# Variants of a minibinder against a COQ10 START domain protein

The target was the coenzyme Q-binding protein COQ10 START domain-containing protein from a Verrucomicrobiota bacterium.

Target sequence: MTPCSCSTWFCLTSRTDGTGLFRGTNMHGSLSENSTEVMNHASAGQPAINAAQQFVVVKAPVARVYEHWSRIEDLPRFITSLREVRRIDDTHFSYTWHPNGEDKQGIFQIVLQIPGRRIAWRTMSNGFMSGVVSFEPRSGPETEVTLKVRSIFDPPSLSRRVEEYLSNFKRLVETEGTAP

Starting binder sequence: SVAEIRRTMRAFRADTARHEAELRRIYEEQKKGANPGLSLEIFTDLMQTMRADTEENLDELRRMLREAQ

Computed backbone of the complex, before any changes:
């Protein structure tokens, strides 16, 4: 039984055996509160949400590096869990997300875009994800690109995927950077 | 310009308020017993996340405003 082909906010709140929204699998916890504790790690001082933050240094000026990321519909070229991104309007994009072999569809909104400095977004549905990519110039025309992502539902591989996507992006920009 | 940055801040705050209100509406409707799946703990985490994201983004806009003045 596929969890959800709709990527709306409502889909998250309406689905099925209760385990698919808040956990991976193995809802053995007969005590009803255990599932949220596994996802959140709220006890013992850990954050209640999953967050990952990584950076890379891209050998290119900040204007060029930012311009590559600002091509939002091209994100699948380096965010390999995305299959398609299409613009709906000035700030809303539909996407197909394929993290583990199963397509999930949704809409994300760019909530803040500051040219050459910052792009912030959040999903309108599934995953309850938000993120920021920021750009800081360094000497020797290089750019530090920091990607921070917060998610309630995808804990095990978030940091590794963020690192992978940044590495892909660095490679993309530096390969195309042979033309000034 | 200062005026454009201030307009951006207002739009960002308004959009955030609308999203928080929608999340709260969904949670309150689920509490009436119709829609399982959004626990108080998850709702609280979502609101906390949105507020943290909002402040981080506003801090960047405030920095831009100081630079423009």
């Amino acid at each position: 039984m596929t969890p959800c082909s709709c990527s709306t906010w409502f889909c998250l709140t309406s689905r099925t055996d209760g385990t698919g929204l808040f956990r991976g699998t193995n809802m053995h916890g007969s005590l009803s509160e255990n599932s949220t504790e596994v996802m959140n790690h709220a006890s013992a001082g850990q954050p209640a949400i999953n967050a990952a933050q990584q950076f890379v240094v891209v050998k290119a000026p900040v204007a060029r590096v930012y311009e590559h990321w600002s091509r939002i519909e091209d994100l699948p070229r380096f965010i390999t869990s995305l299959r398609e991104v299409r613009r709906i309007d000035d700030t809303h994009f539909s996407y197909t997300w394929h993290p583990n072999g199963e397509d999930k569809q949704g809409i994300f909104q760019i909530v803040l875009q500051i040219p050459g400095r910052r792009i912030a977004w959040r999903t309108m549905s599934n995953g309850f994800m938000s993120g920021v990519v920021s750009f800081e110039p360094r000497s020797g025309p290089e750019t530090e690109v920091t990607l921070k992502v917060r998610s309630i539902f995808d804990p095990p591989s978030l940091s590794r995927r963020v690192e992978e996507y940044l590495s892909n992006f660095k490679r993309l920009v530096e390969t195309e950077g042979t033309a000034p | 310009s200062v005026a454009e940055i201030r307009r951006t801040m207002r739009a960002f705050r308004a959009d955030t308020a609308r999203h928080e209100a929608e999340l709260r509406r969904i949670y309150e409707e689920q509490k009436k017993g119709a829609n399982p799946g959004l626990s108080l703990e998850i709702f609280t985490d979502l609101m906390q996340t949105m507020r943290a994201d909002t402040e981080e983004n506003l801090d960047e806009l405030r920095r831009m405003l100081r630079e423009a003045q």

All structures and outcomes here were predicted by a model rather than measured, and real binding may differ.

## Trial 1: E to I at position 56

The binder's E56, on helix 2, formed salt bridges with the target's K148 and R150. With isoleucine there, predicted affinity fell sharply. The binder could not be placed reliably, probably because a hydrocarbon side chain left both positive charges without that partner.

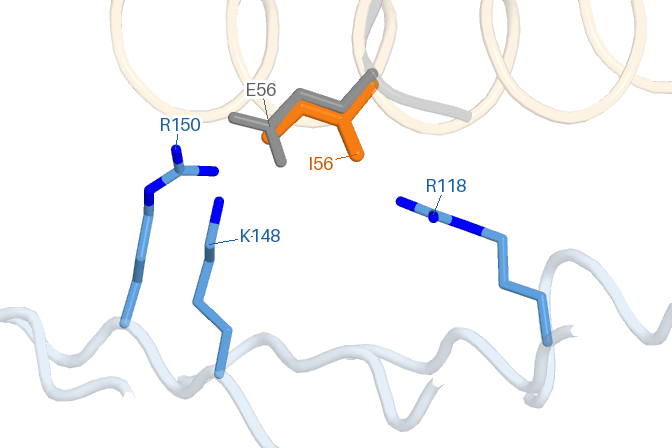
E to I at position 56, overlaid on the earlier pose, with the old side chain gray, the new one orange, and target R118, K148 and R150 blue. In every panel, a dashed line is a polar contact in that particular model; the text counts only contacts that most of the models share.

## Trial 2: E to V at position 60

One turn along, E60 paired with target R117 and lay against target R118. The valine variant ranked higher and became the running best. V60 still touched R118, and the binder shifted: its T16 and T54 gained hydrogen bonds to target R122, and its M50 met target F128. R117 lost its salt bridges with binder positions 60 and 67, but also an unfavorable neighbor, binder R63. The new fit may have outweighed the lost charge pairs.

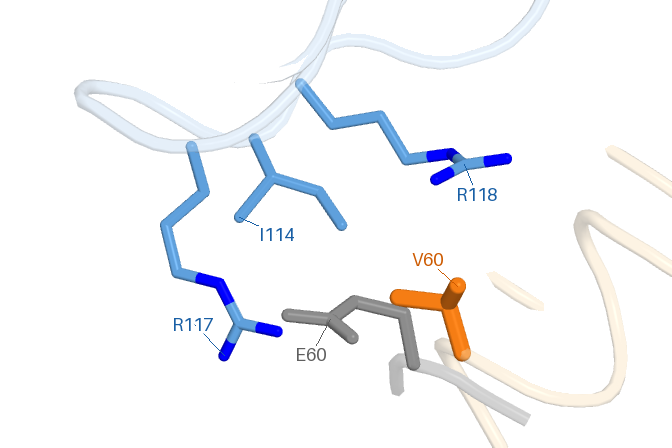
E to V at position 60, with target I114, R117 and R118.

## Trial 3: T to E at position 16, N to K at position 57

Binder T16 hydrogen-bonded to target R122, while N57 touched target L112 and hydrogen-bonded to target R118. Together the swaps were predicted to be very harmful. No dependable pose emerged. Lysine may have been repelled by R118, though neither swap was tested alone.

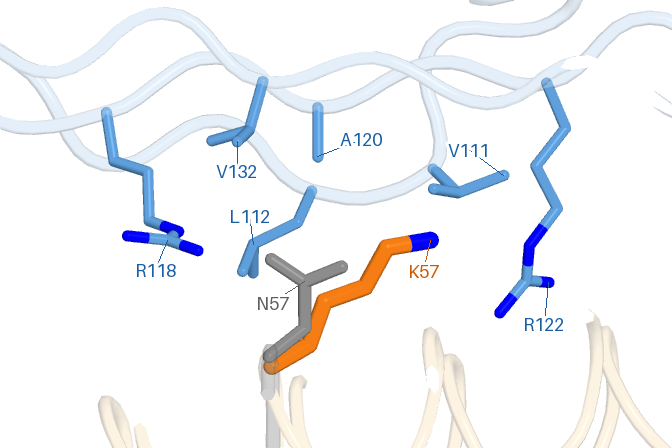
N to K at position 57, overlaid on the earlier pose, with target L112, R118 and R122.

## Trial 4: L to G at position 23, N to Y at position 57

L23, on helix 1, rested against target M124, and N57 met target L112 and R118. This variant ranked far below the running best, and its placement was uncertain. Glycine removes packing and tends to loosen helices, while tyrosine might have crowded the asparagine's site. Either could have been responsible.

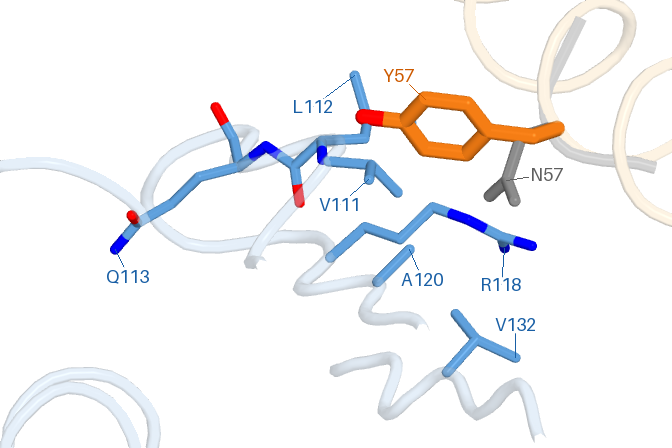
N to Y at position 57, overlaid on the earlier pose, with target L112 and R118.

## Trial 5: D to Y at position 53

In the running best, D53 made a salt bridge with target R122 and touched target S130. Predicted affinity dropped steeply with tyrosine, and the model found no convincing complex. A large neutral ring was probably a poor substitute for a short acid beside arginine.

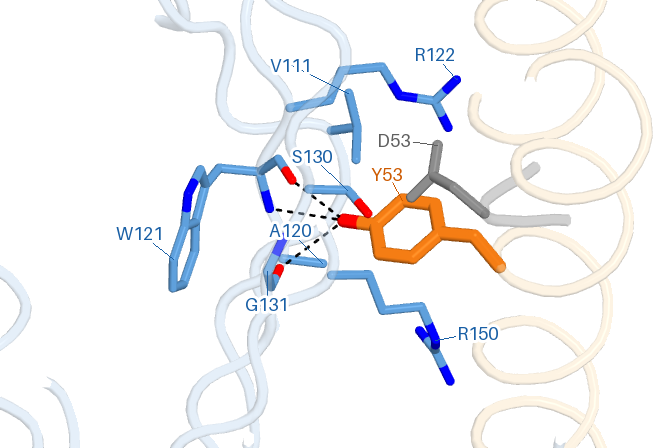
D to Y at position 53, with target R122, S130 and R150.

## Trial 6: M to I at position 50, L to K at position 61

Both old residues made hydrophobic contacts, M50 with target M124 and F128, and L61 with target L112. The variant was expected to be a much weaker binder, and it lacked a reliable pose. A charge beside L112, or a rigid branch replacing flexible methionine, may have disrupted the packing.

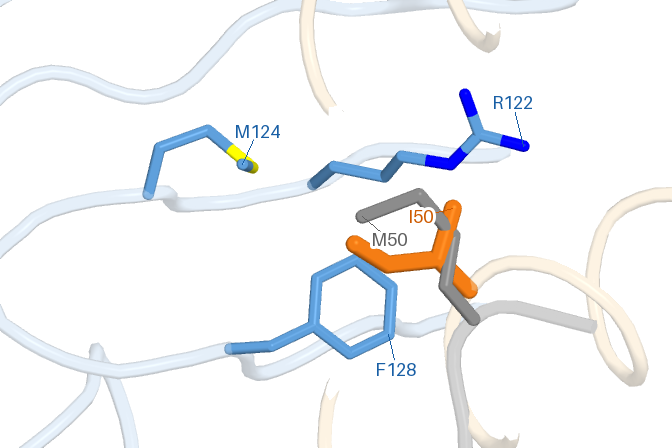
M to I at position 50, overlaid on the earlier pose, with target R122, M124 and F128.

## Trial 7: M to L at position 50, L to T at position 61

The same two residues, touching target M124, F128 and L112, received different replacements. This pair was predicted to be harmless but no real gain, so the running best stood. L50 lay against target R122 and F128. T61 only grazed L112, which binder T8 and F12 now contacted, perhaps in compensation. Neither original side chain appeared indispensable.

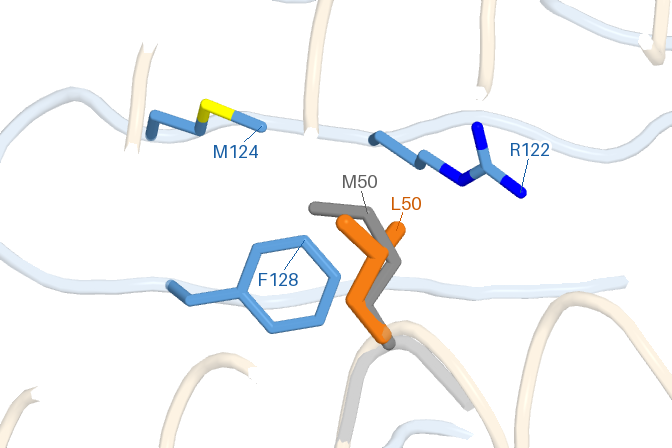
M to L at position 50, with target R122, M124 and F128.

## Trial 8: N to Q at position 57

This swap lengthened the residue touching target L112 and R118 by one methylene group. Predicted affinity fell a long way, and no trustworthy pose remained. Because glutamine keeps the amide, the hydrogen bond to R118 or the surrounding fit probably depended on asparagine's shorter reach.

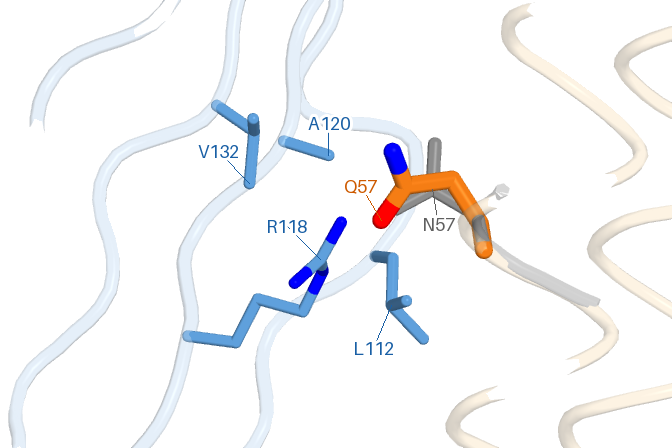
N to Q at position 57, overlaid on the earlier pose, with target L112 and R118.

## Trial 9: V to I at position 60

V60 sat against target R118. Isoleucine, one carbon larger, ranked far lower. It still touched R118, but the binder moved and its M50 lost target F128. Extra bulk on a branched side chain may have displaced the helix, although the contacts only partly explained so large an effect.

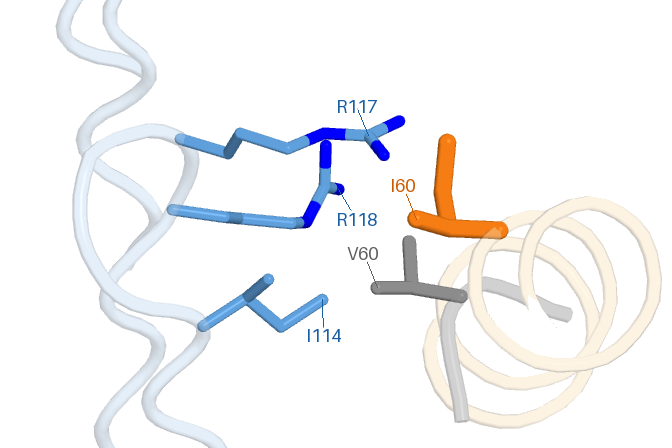
V to I at position 60, with target I114, R117 and R118.

## Trial 10: T to N at position 16, T to H at position 54

These threonines, one on each helix, both hydrogen-bonded to target R122. Replacing them was predicted to be severely harmful and left the pose unresolved. Both new residues can form hydrogen bonds, so the size or geometry of one or both was the likelier problem.

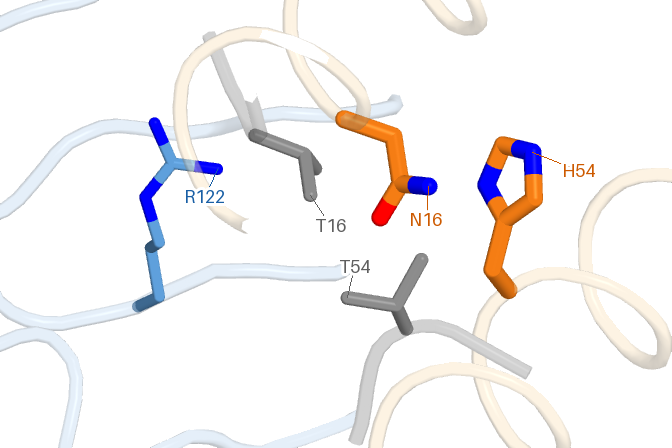
T to N at position 16 and T to H at position 54, with target R122.

## Trial 11: M to V at position 64

Near the end of helix 2, M64 leaned on target I114. Valine was expected to give a far weaker binder, which the model could not dock with confidence. It was probably too short to reach I114, and it also favors helices less than methionine does.

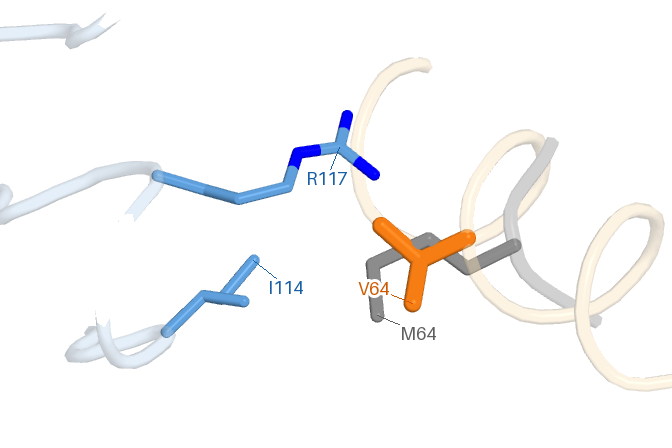
M to V at position 64, overlaid on the earlier pose, with target I114 and R117.

## Trial 12: D to L at position 53

Leucine roughly kept the shape of D53 but removed the charge that paired with target R122. The variant ranked much lower. L53 only brushed target S130, G131 and V132. The shifted binder gained hydrophobic contacts elsewhere, but lost both threonine hydrogen bonds to R122 and M50's contact with target F128. Together with the tyrosine result, this suggested that the site needed the carboxylate.

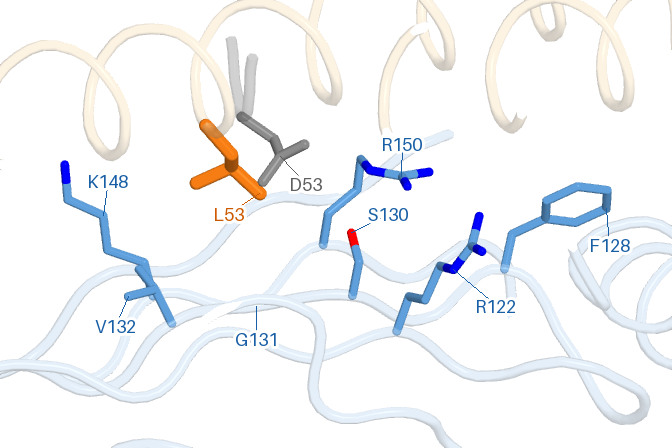
D to L at position 53, with target R122, S130, G131 and V132.

## Trial 13: R to A at position 25

R25, on helix 1, had no lasting contact with the target. Predicted affinity fell sharply with alanine, and the binder's position became uncertain. The contacts did not explain this; an effect on the binder's own fold or charge was possible.

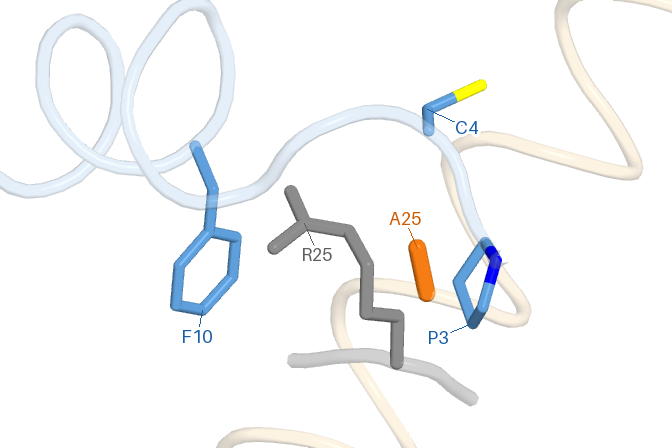
R to A at position 25, with target P3, C4 and F10.

## Trial 14: S to A at position 39

S39, early in helix 2, made no consistent target contact. Alanine was predicted to be helpful and joined V60 in the running best. A39 lightly touched target W9. In the adjusted pose, binder I42 and L46 also met W9, and I42 gained target F128 as M50 lost it. A less polar, helix-favoring residue may have helped this end settle against the aromatic rings.

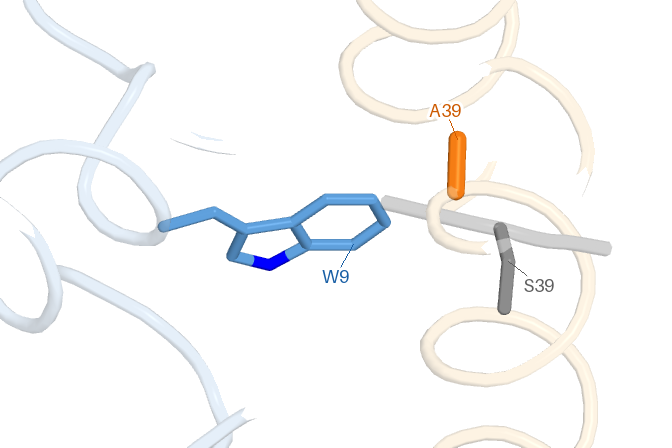
S to A at position 39, with the old binder overlaid on the new pose beside target W9.

## Trial 15: T to W at position 8, E to R at position 22

On helix 1, T8 just grazed target L112, and E22 had no regular target partner. Predicted affinity rose, and both swaps were carried forward. W8 lay against target I114 and P115, R22 brushed target M124, and binder D45 and Q48 reached target I49. Binder H19 lost a hydrogen bond to target Q109, and M50 left target R122. The tryptophan's broad ring plausibly added useful packing, but its contribution could not be separated from the arginine's.

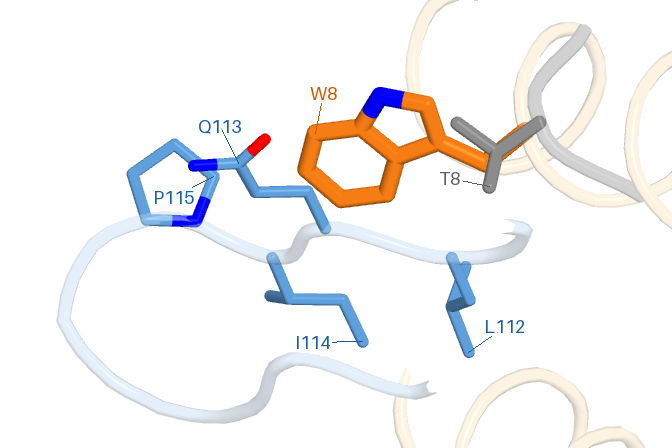
T to W at position 8, with target L112, I114 and P115.

## Trial 16: H to N at position 19

H19 rested against target R122. The asparagine variant ranked lower and was not kept. N19 still touched R122, but the pose changed: binder F12 gained target L112, while binder I42 lost target F128. Histidine's ring may have supported the arginine better than a small amide could.

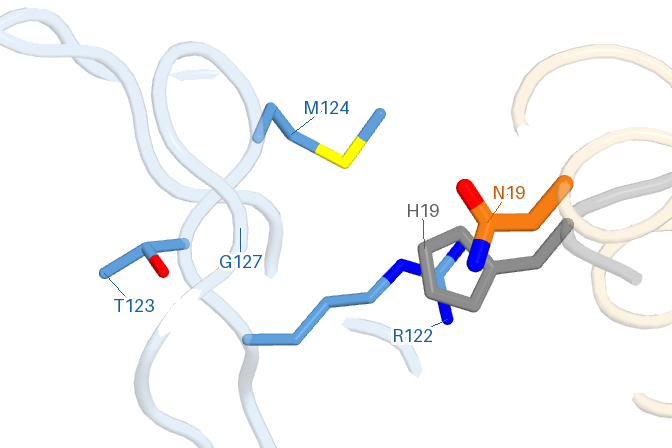
H to N at position 19, with target R122, T123 and M124.

## The overall best design

The design from trial 15 ranked far higher than the start and had a confidently predicted interface. It carried T to W at position 8, E to R at position 22, S to A at position 39 and E to V at position 60.

Final binder sequence: SVAEIRRWMRAFRADTARHEARLRRIYEEQKKGANPGLALEIFTDLMQTMRADTEENLDVLRRMLREAQ

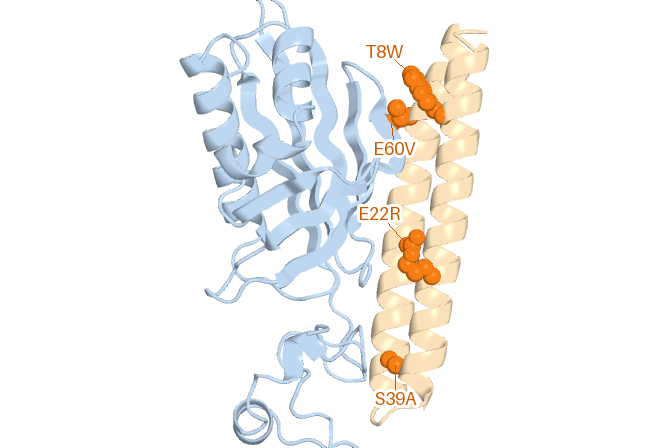
The final complex, with the target pale blue, the binder pale orange and side chains that differ from the start as orange spheres.

## What this target wants from a binder

The predictions favored a precise polar center on helix 2. In the final design, acidic D53 and E56 met target R150, with E56 also pairing with target K148, and the short amide of N57 bonded to target R118. Near target R122, the predictions favored keeping H19 and the T16 and T54 pair.

Around this center they favored hydrophobic packing. On one side, compact V60 touched target R118, long M64 reached target I114, and W8, introduced together with R22, covered target I114 and P115. On the other, small A39 accompanied the packing of I42 and L46 against target W9 and F128.

The swaps to avoid were those that replaced the central acids with hydrophobic residues, lengthened N57, enlarged V60 to isoleucine, shortened M64 or removed the arginine at position 25. Binder positions 50 and 61 tolerated leucine with threonine, but isoleucine with lysine was predicted to be very harmful.